# Side-chain swaps in a nanobody against a winged helix-turn-helix regulator

The target is a winged helix-turn-helix transcriptional regulator from Lutibacter sp., possibly one domain of it: MNLIGTKWKPLILFHLLDGALRSGILQKKIPEISNKMFTQTVRELEKDGLITRKVFPVVPPKVEYKLSDRGQSLEGILRSLDKWGSEDSNNQ

The starting binder is a nanobody: EVQLVESGGGLVQAGESLRLSCAASGSIDIIFYVGWYRQPPGKQREGVAAIILGGKIKYAESVKGRFAISKANAKNTVYLQMNSLRPEDTAVYYCKVITLYGSYWGQGTQVTVSS

Backbone model:
């Protein structure tokens, strides 16, 4: 059950906080997401200016995503969400 | 900008139930967090329930099993169902939303539970 808005965008952004990830590795961090929904979400985040996409000239092609400067500026917000659970001592 | 309107508070007897609503409006782009907090009389504001990254739901230990957070997708509304209310649940309840534009709080709704 999703809340107001999409749950996938913040989750993808969160997993990119520590650096660029290969497309397949990023998707594996969110096992519930379908291929179609993953592709749609990263395209929307790129359009939002929050991530950038890099295609490496190898065979087969390798795709990486990383946070843009604007996406990286969300680090404080994204990391504080875990802190809520920890500070309340009743998270799970 | 986002505006939050809480409703559903009131005076009830111990053991009864209330459902709080938080309706969100305005320019909503990406929601990182939706949660309920409460401030009991003379105490610090404390977290009650939240939906966090990946749709994971968190509850304060004091309300587990009694309170349930949920949402209505089509209405941009989040709910807090409060069952088996106790006098110590008396507080002003606030909803909080975190978006790209920042953190937003409602004005709060009073819940008073008498013995």
């Amino acid at each position: 059950m999703n809340l107001i808005g999409t749950k996938w965008k913040p989750l993808i952004l969160f997993h990119l906080l520590d650096g660029a990830l290969r497309s397949g590795i990023l998707q594996k961090k969110i096992p519930e997401i379908s291929n179609k929904m993953f592709t749609q979400t990263v395209r929307e985040l790129e359009k939002d200016g929050l991530i950038t996409r890099k295609v490496f000239p190898v065979v087969p092609p390798k795709v990486e995503y990383k946070l843009s400067d604007r996406g990286q500026s969300l680090e404080g917000i994204l990391r504080s969400l875990d802190k809520w659970g920890s500070e309340d001592s009743n998270n799970q | 900008e986002v505006q939050l309107v809480e409703s559903g508070g009131g005076l009830v007897q111990a053991g009864e139930s209330l459902r709080l609503s938080c309706a969100a409006s305005g320019s909503i782009d990406i929601i990182f967090y939706v949660g309920w907090y409460r401030q009991p009389p003379g105490k610090q504001r404390e977290g009650v329930a939240a939906i966090i990254l990946g749709g994971k739901i968190k509850y304060a230990e004091s309300v587990k099993g009694r309170f349930a957070i949920s949402k209505a997708n089509a209405k941009n509304t989040v709910y807090l169902q409060m069952n088996s209310l106790r006098p110590e649940d008396t507080a002003v309840y606030y909803c909080k939303v975190i978006t790209l534009y920042g953190s937003y709080w409602g004005q709060g709704t009073q819940v008073t539970v008498s013995s």

The site is largely helical and hydrophobic, including target P10, F14, L74, I77, L78 and L81, with W84 in an adjoining loop. The binder meets it mainly through CDR1 and CDR2. Numbering runs sequentially along each chain, without an antibody scheme.

Every structure and binding effect here is a computed prediction, however believable, and none is measured. Each design is compared with the baseline, the best design so far. Swapped residues always belong to the binder.

## Design 1: Y33->L and L53->V

The pair brings a predicted loss. In the baseline, Y33 in CDR1 lies against target L81 and W84 and hydrogen-bonds to W84, while L53 in CDR2 covers target P10, F14 and L81. Both side chains shrink, and the binder is no longer placed reliably. Either swap could be responsible.

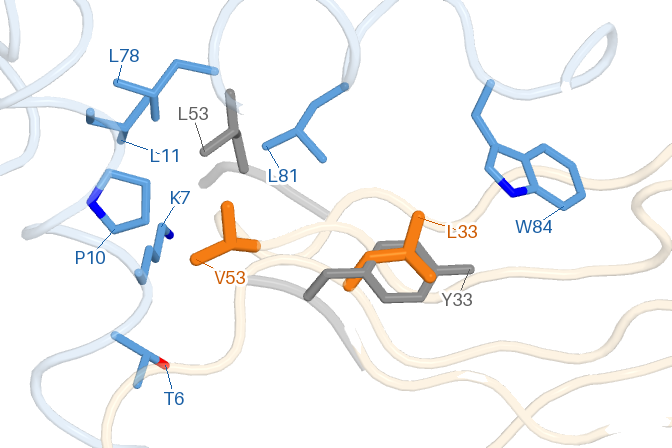
L53->V and Y33->L near target P10, L81 and W84, with old side chains gray, new ones orange and target residues blue. Only one of the repeated predictions is pictured each time, with dashes for its possible hydrogen bonds; the text goes by what most predictions agree on, which may be fewer bonds.

## Design 2: I30->F, I51->L, Y59->F and T99->G

The result is a predicted loss, with no dependable pose. Only I30 has steady baseline contacts, with target K9 and P10. A ring may fit poorly there, though the other swaps could disturb CDR2 or CDR3.

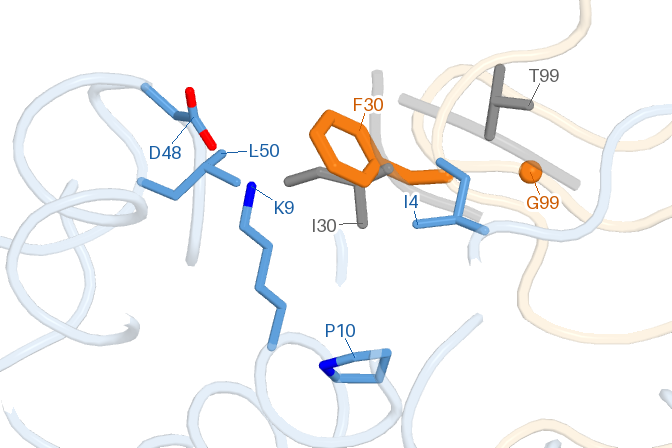
I30->F and T99->G, with target K9, P10 and D48.

## Design 3: I28->R and L53->A

These swaps give a predicted loss and an uncertain placement. I28 in CDR1 has no steady partner, whereas alanine at 53 probably cannot cover target P10, F14 and L81 as leucine does. That suspicion is not tested separately.

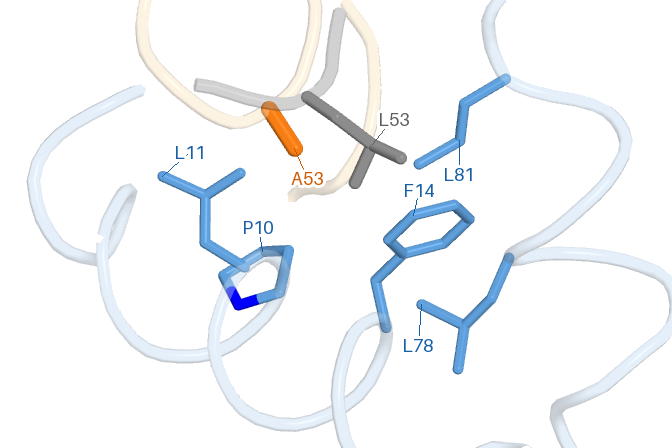
L53->A beside target P10, F14 and L81.

## Design 4: F32->V

This single swap causes a predicted loss. The F32 ring in CDR1 sits among target P10, L74, I77, L78 and L81, and with valine no convincing complex emerges. A short side chain probably leaves this hydrophobic pocket underfilled.

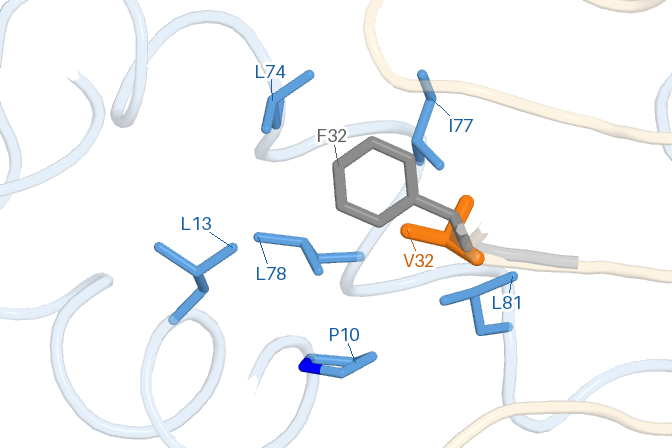
F32->V among target P10, L74, I77, L78 and L81.

## Design 5: G54->F

A predicted loss follows. G54 in CDR2 only grazes target K7 and L11, and the phenylalanine version finds no reliable pose. The loop may need glycine's small size or its backbone freedom.

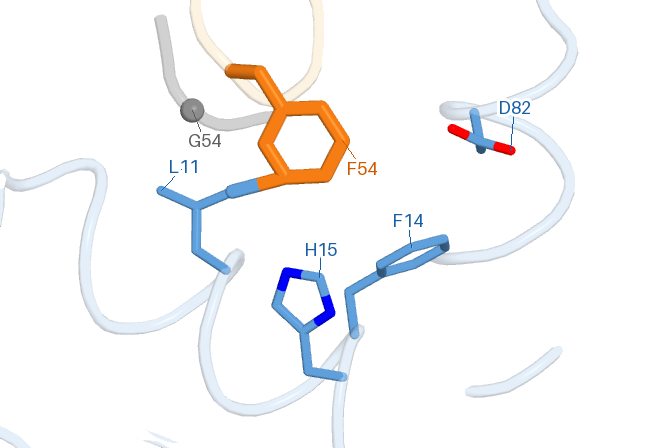
G54->F near target L11, F14 and H15.

## Design 6: I31->F and F32->I

Moving the ring one position earlier yields a predicted loss and an unresolved pose. I31 merely brushes target T6 and P10, while F32 occupies the pocket. As with valine, a branched aliphatic residue at 32 may be inadequate, although F31 could also contribute.

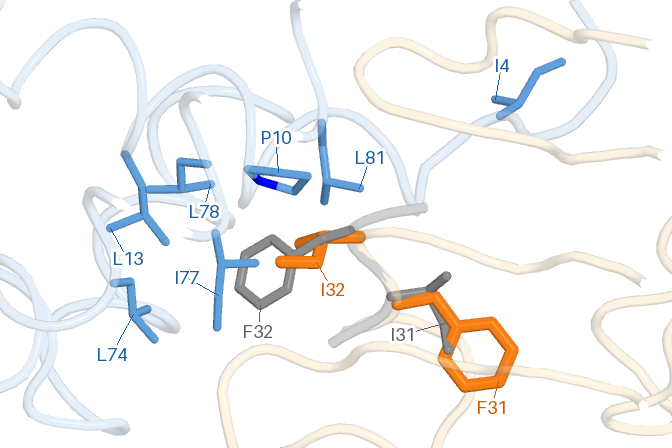
F32->I and I31->F, with target I4, P10, L74 and L81.

## Design 7: I31->W and I51->L

Here the outcome is a predicted loss, with no trustworthy placement. Tryptophan may crowd the edge of the site, where I31 lightly meets target T6 and P10. The swap at 51, which has no steady partner, could instead act through the binder's fold.

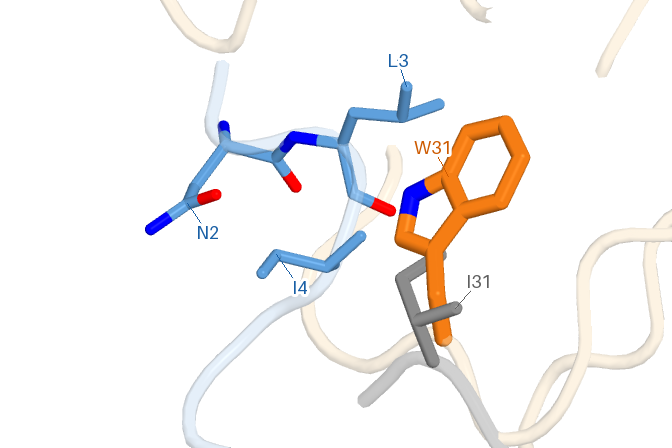
I31->W near target N2, L3 and I4.

## Design 8: Y33->S

Predicted binding is about unchanged, and the baseline stays. Serine still touches target L81 but gives up both the packing and the hydrogen bond with W84. Tyrosine's interactions with W84 therefore seem dispensable.

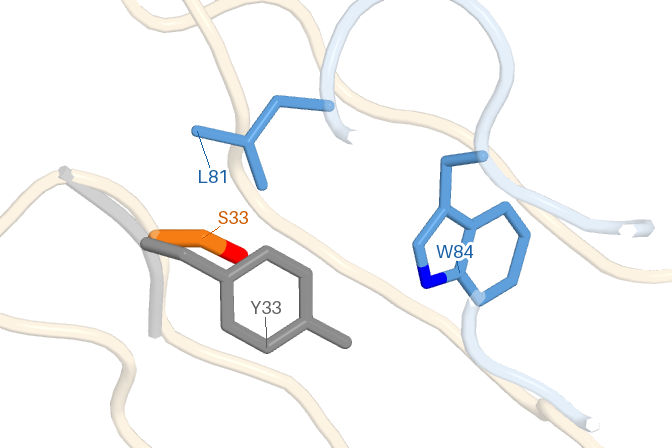
Y33->S beside target L81 and W84.

## Design 9: L100->V

This swap earns a predicted gain and becomes the baseline. Valine in CDR3 keeps leucine's contact with target L74, while binder V34 and K71 newly reach target I4. The shorter side chain may let the binder settle more favorably.

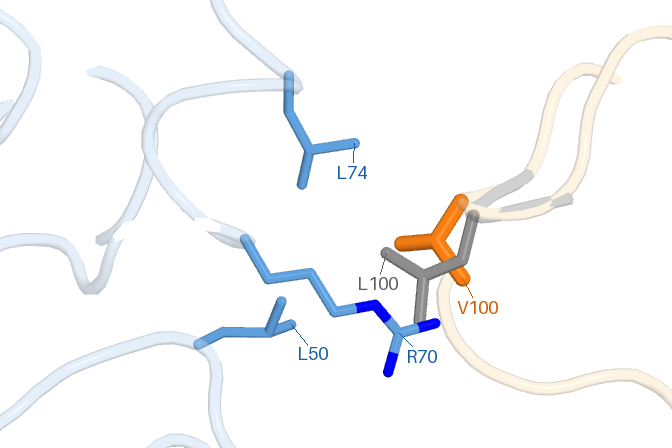
L100->V with target L50, R70 and L74.

## Design 10: I31->V, G55->D, K56->R and V100->P

Together these give a predicted gain, and all are carried forward. In CDR2, D55 adds a contact with target K7, a suitable neighbor for an acid. R56 keeps lysine's salt bridge to target D82 and adds a hydrogen bond to S86. P100 stays against target L74, while V31 only skims target L3 and P10, where isoleucine rested on L3 and I4.

Elsewhere, binder I52 gains target W84, binder Y101 gains target R70, and binder I28 leaves target M1. No single swap can take the credit.

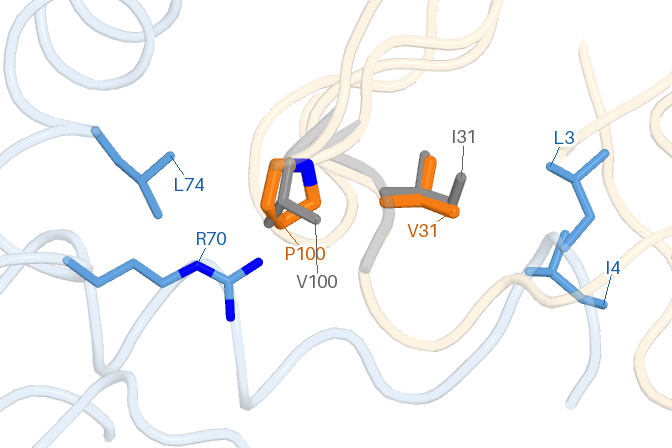
I31->V and V100->P, with target L3, I4, R70 and L74.

## Design 11: Y33->G and A50->T

There is no clear predicted change, so neither swap is kept. Glycine gives up target L81 and W84, but the pose shifts, and binder T50 and Y37 now meet W84. Binder I52 moves from W84 to D82, and binder L53 from D82 to P10. These rearrangements may offset the missing ring.

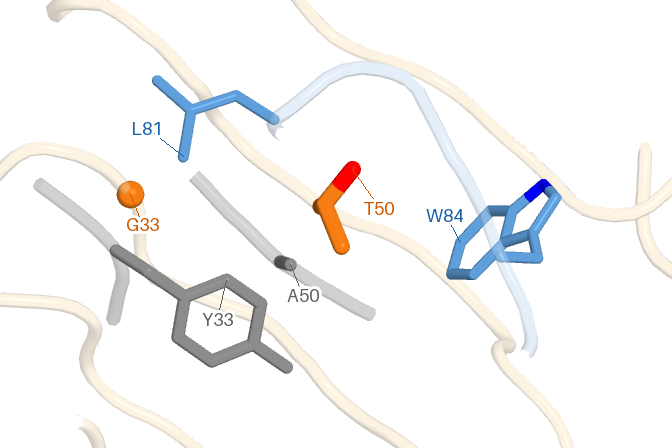
Y33->G and A50->T beside target L81 and W84.

## Design 12: I30->L, V31->P, Y33->D and Y101->M

This combination suffers a large predicted loss, and no credible pose remains. Proline restricts the CDR1 backbone next to I30, which covers target K9 and P10. Aspartate brings charge to where Y33 meets target L81 and W84, and methionine cannot reproduce Y101's hydrogen bond to target R70. Any of these might matter.

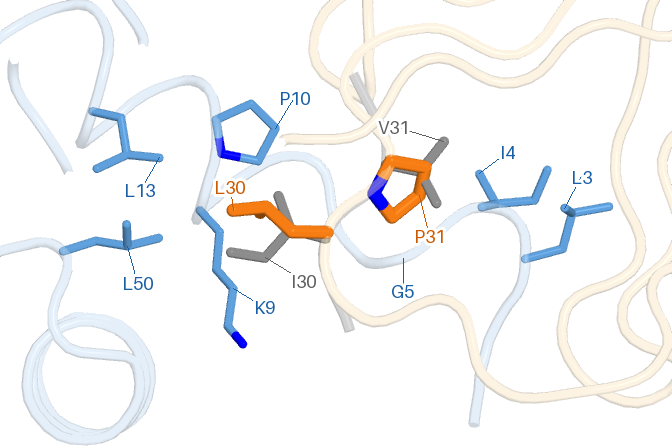
I30->L and V31->P near target I4, K9 and P10.

## Design 13: I28->L, F32->G, Y33->L and R56->S

A large predicted loss results, with the placement uncertain. Glycine removes the ring from the pocket, and serine cannot form R56's salt bridge to target D82. The leucines replace residues touching target L3, L81 and W84. Design 4 makes position 32 a likely contributor.

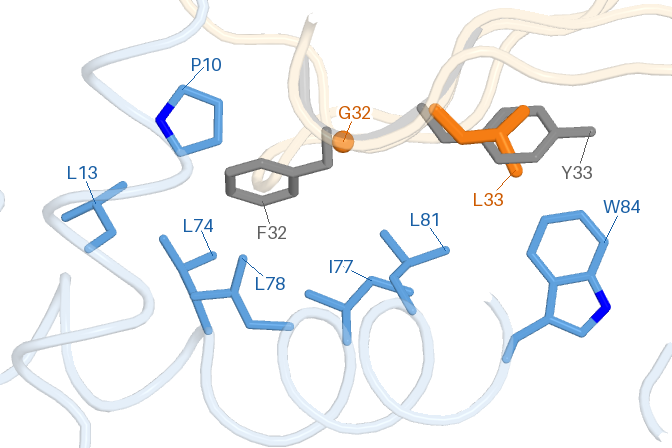
F32->G and Y33->L, laid onto the earlier design's pose, with target P10, L74, L81 and W84.

## Design 14: I28->S, G54->I, K58->R and I98->V

The net effect is a predicted loss. I54 makes fuller contact with target K7, P10 and L11, but binder L53 loses target D82 and binder D55 loses target K7. S28 lets go of target L3, and V98 loosens against target I77. R58 trades target G85 and a hydrogen bond to the E87 backbone for W84, while binder K96 gains a hydrogen bond to the target's Q92 backbone. The added contacts apparently do not repay the lost ones.

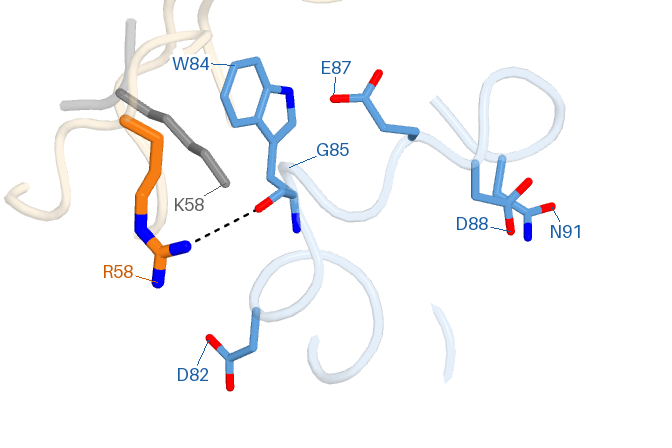
K58->R near target W84, G85 and E87.

## Design 15: Y33->L and L53->I

The pair delivers a predicted gain and becomes the baseline. L33 retains target L81 and W84. I53 covers target P10, F14 and L81, a more hydrophobic setting than leucine's L81 and D82. Binder Y37 now contacts and hydrogen-bonds to target W84, which binder I52 releases.

Design 1 also has L33, but with valine at 53. Isoleucine's extra carbon may matter, although the backgrounds differ too.

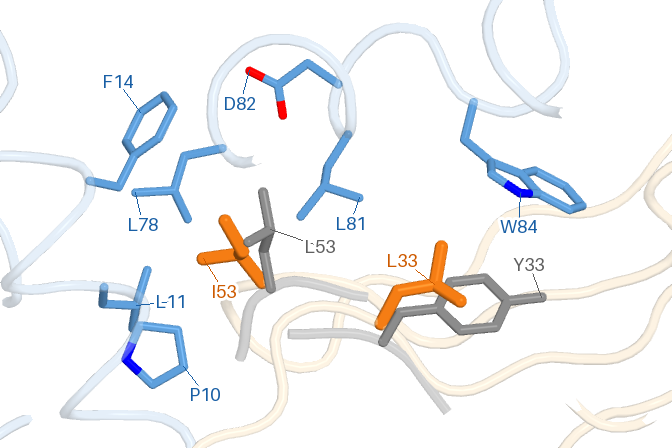
L53->I and Y33->L, with target P10, F14, L81 and W84.

## Design 16: I28->L

The prediction is essentially level, and I28 stays. Both isomers rest against target L3, suggesting that this edge contact is insensitive to branching.

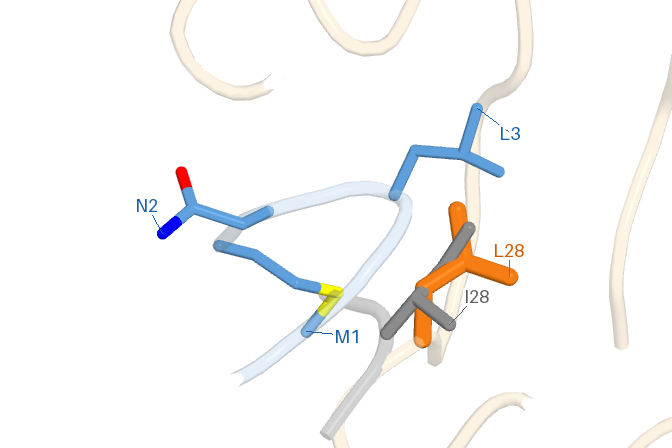
I28->L near target M1, N2 and L3.

## The overall best design

Design 15 is the best, with a large predicted gain over the start and moderate confidence in its modelled interface. It carries I31->V, Y33->L, L53->I, G55->D, K56->R and L100->P.

Its sequence is: EVQLVESGGGLVQAGESLRLSCAASGSIDIVFLVGWYRQPPGKQREGVAAIIIGDRIKYAESVKGRFAISKANAKNTVYLQMNSLRPEDTAVYYCKVITPYGSYWGQGTQVTVSS

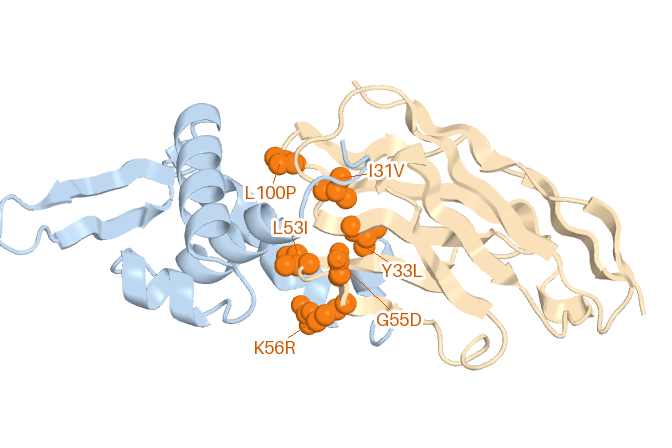
The whole final complex, with the target pale blue, the binder pale orange and side chains that differ from the start as orange spheres.

## What this target wants

The predictions favor a hydrophobic center: binder F32 among target P10, L13, L74, I77 and L78, flanked by I30 at target K9 and P10 and by I53 at target P10, F14 and L81. Position 33 tolerates smaller uncharged residues, and binder Y37 can supply a hydrogen bond to target W84. At 100, a compact residue suits target L74.

Around the rim, the favored design pairs binder R56 with target D82, D55 with target K7, and D29 with target K9, although D29 also lies near the target's acidic E44 and D48.

The predictions argue against shrinking F32 or replacing G54 with a bulky residue. Rings at 30 or 31, and valine or alanine at 53, also look unfavorable, though each appears only alongside other swaps.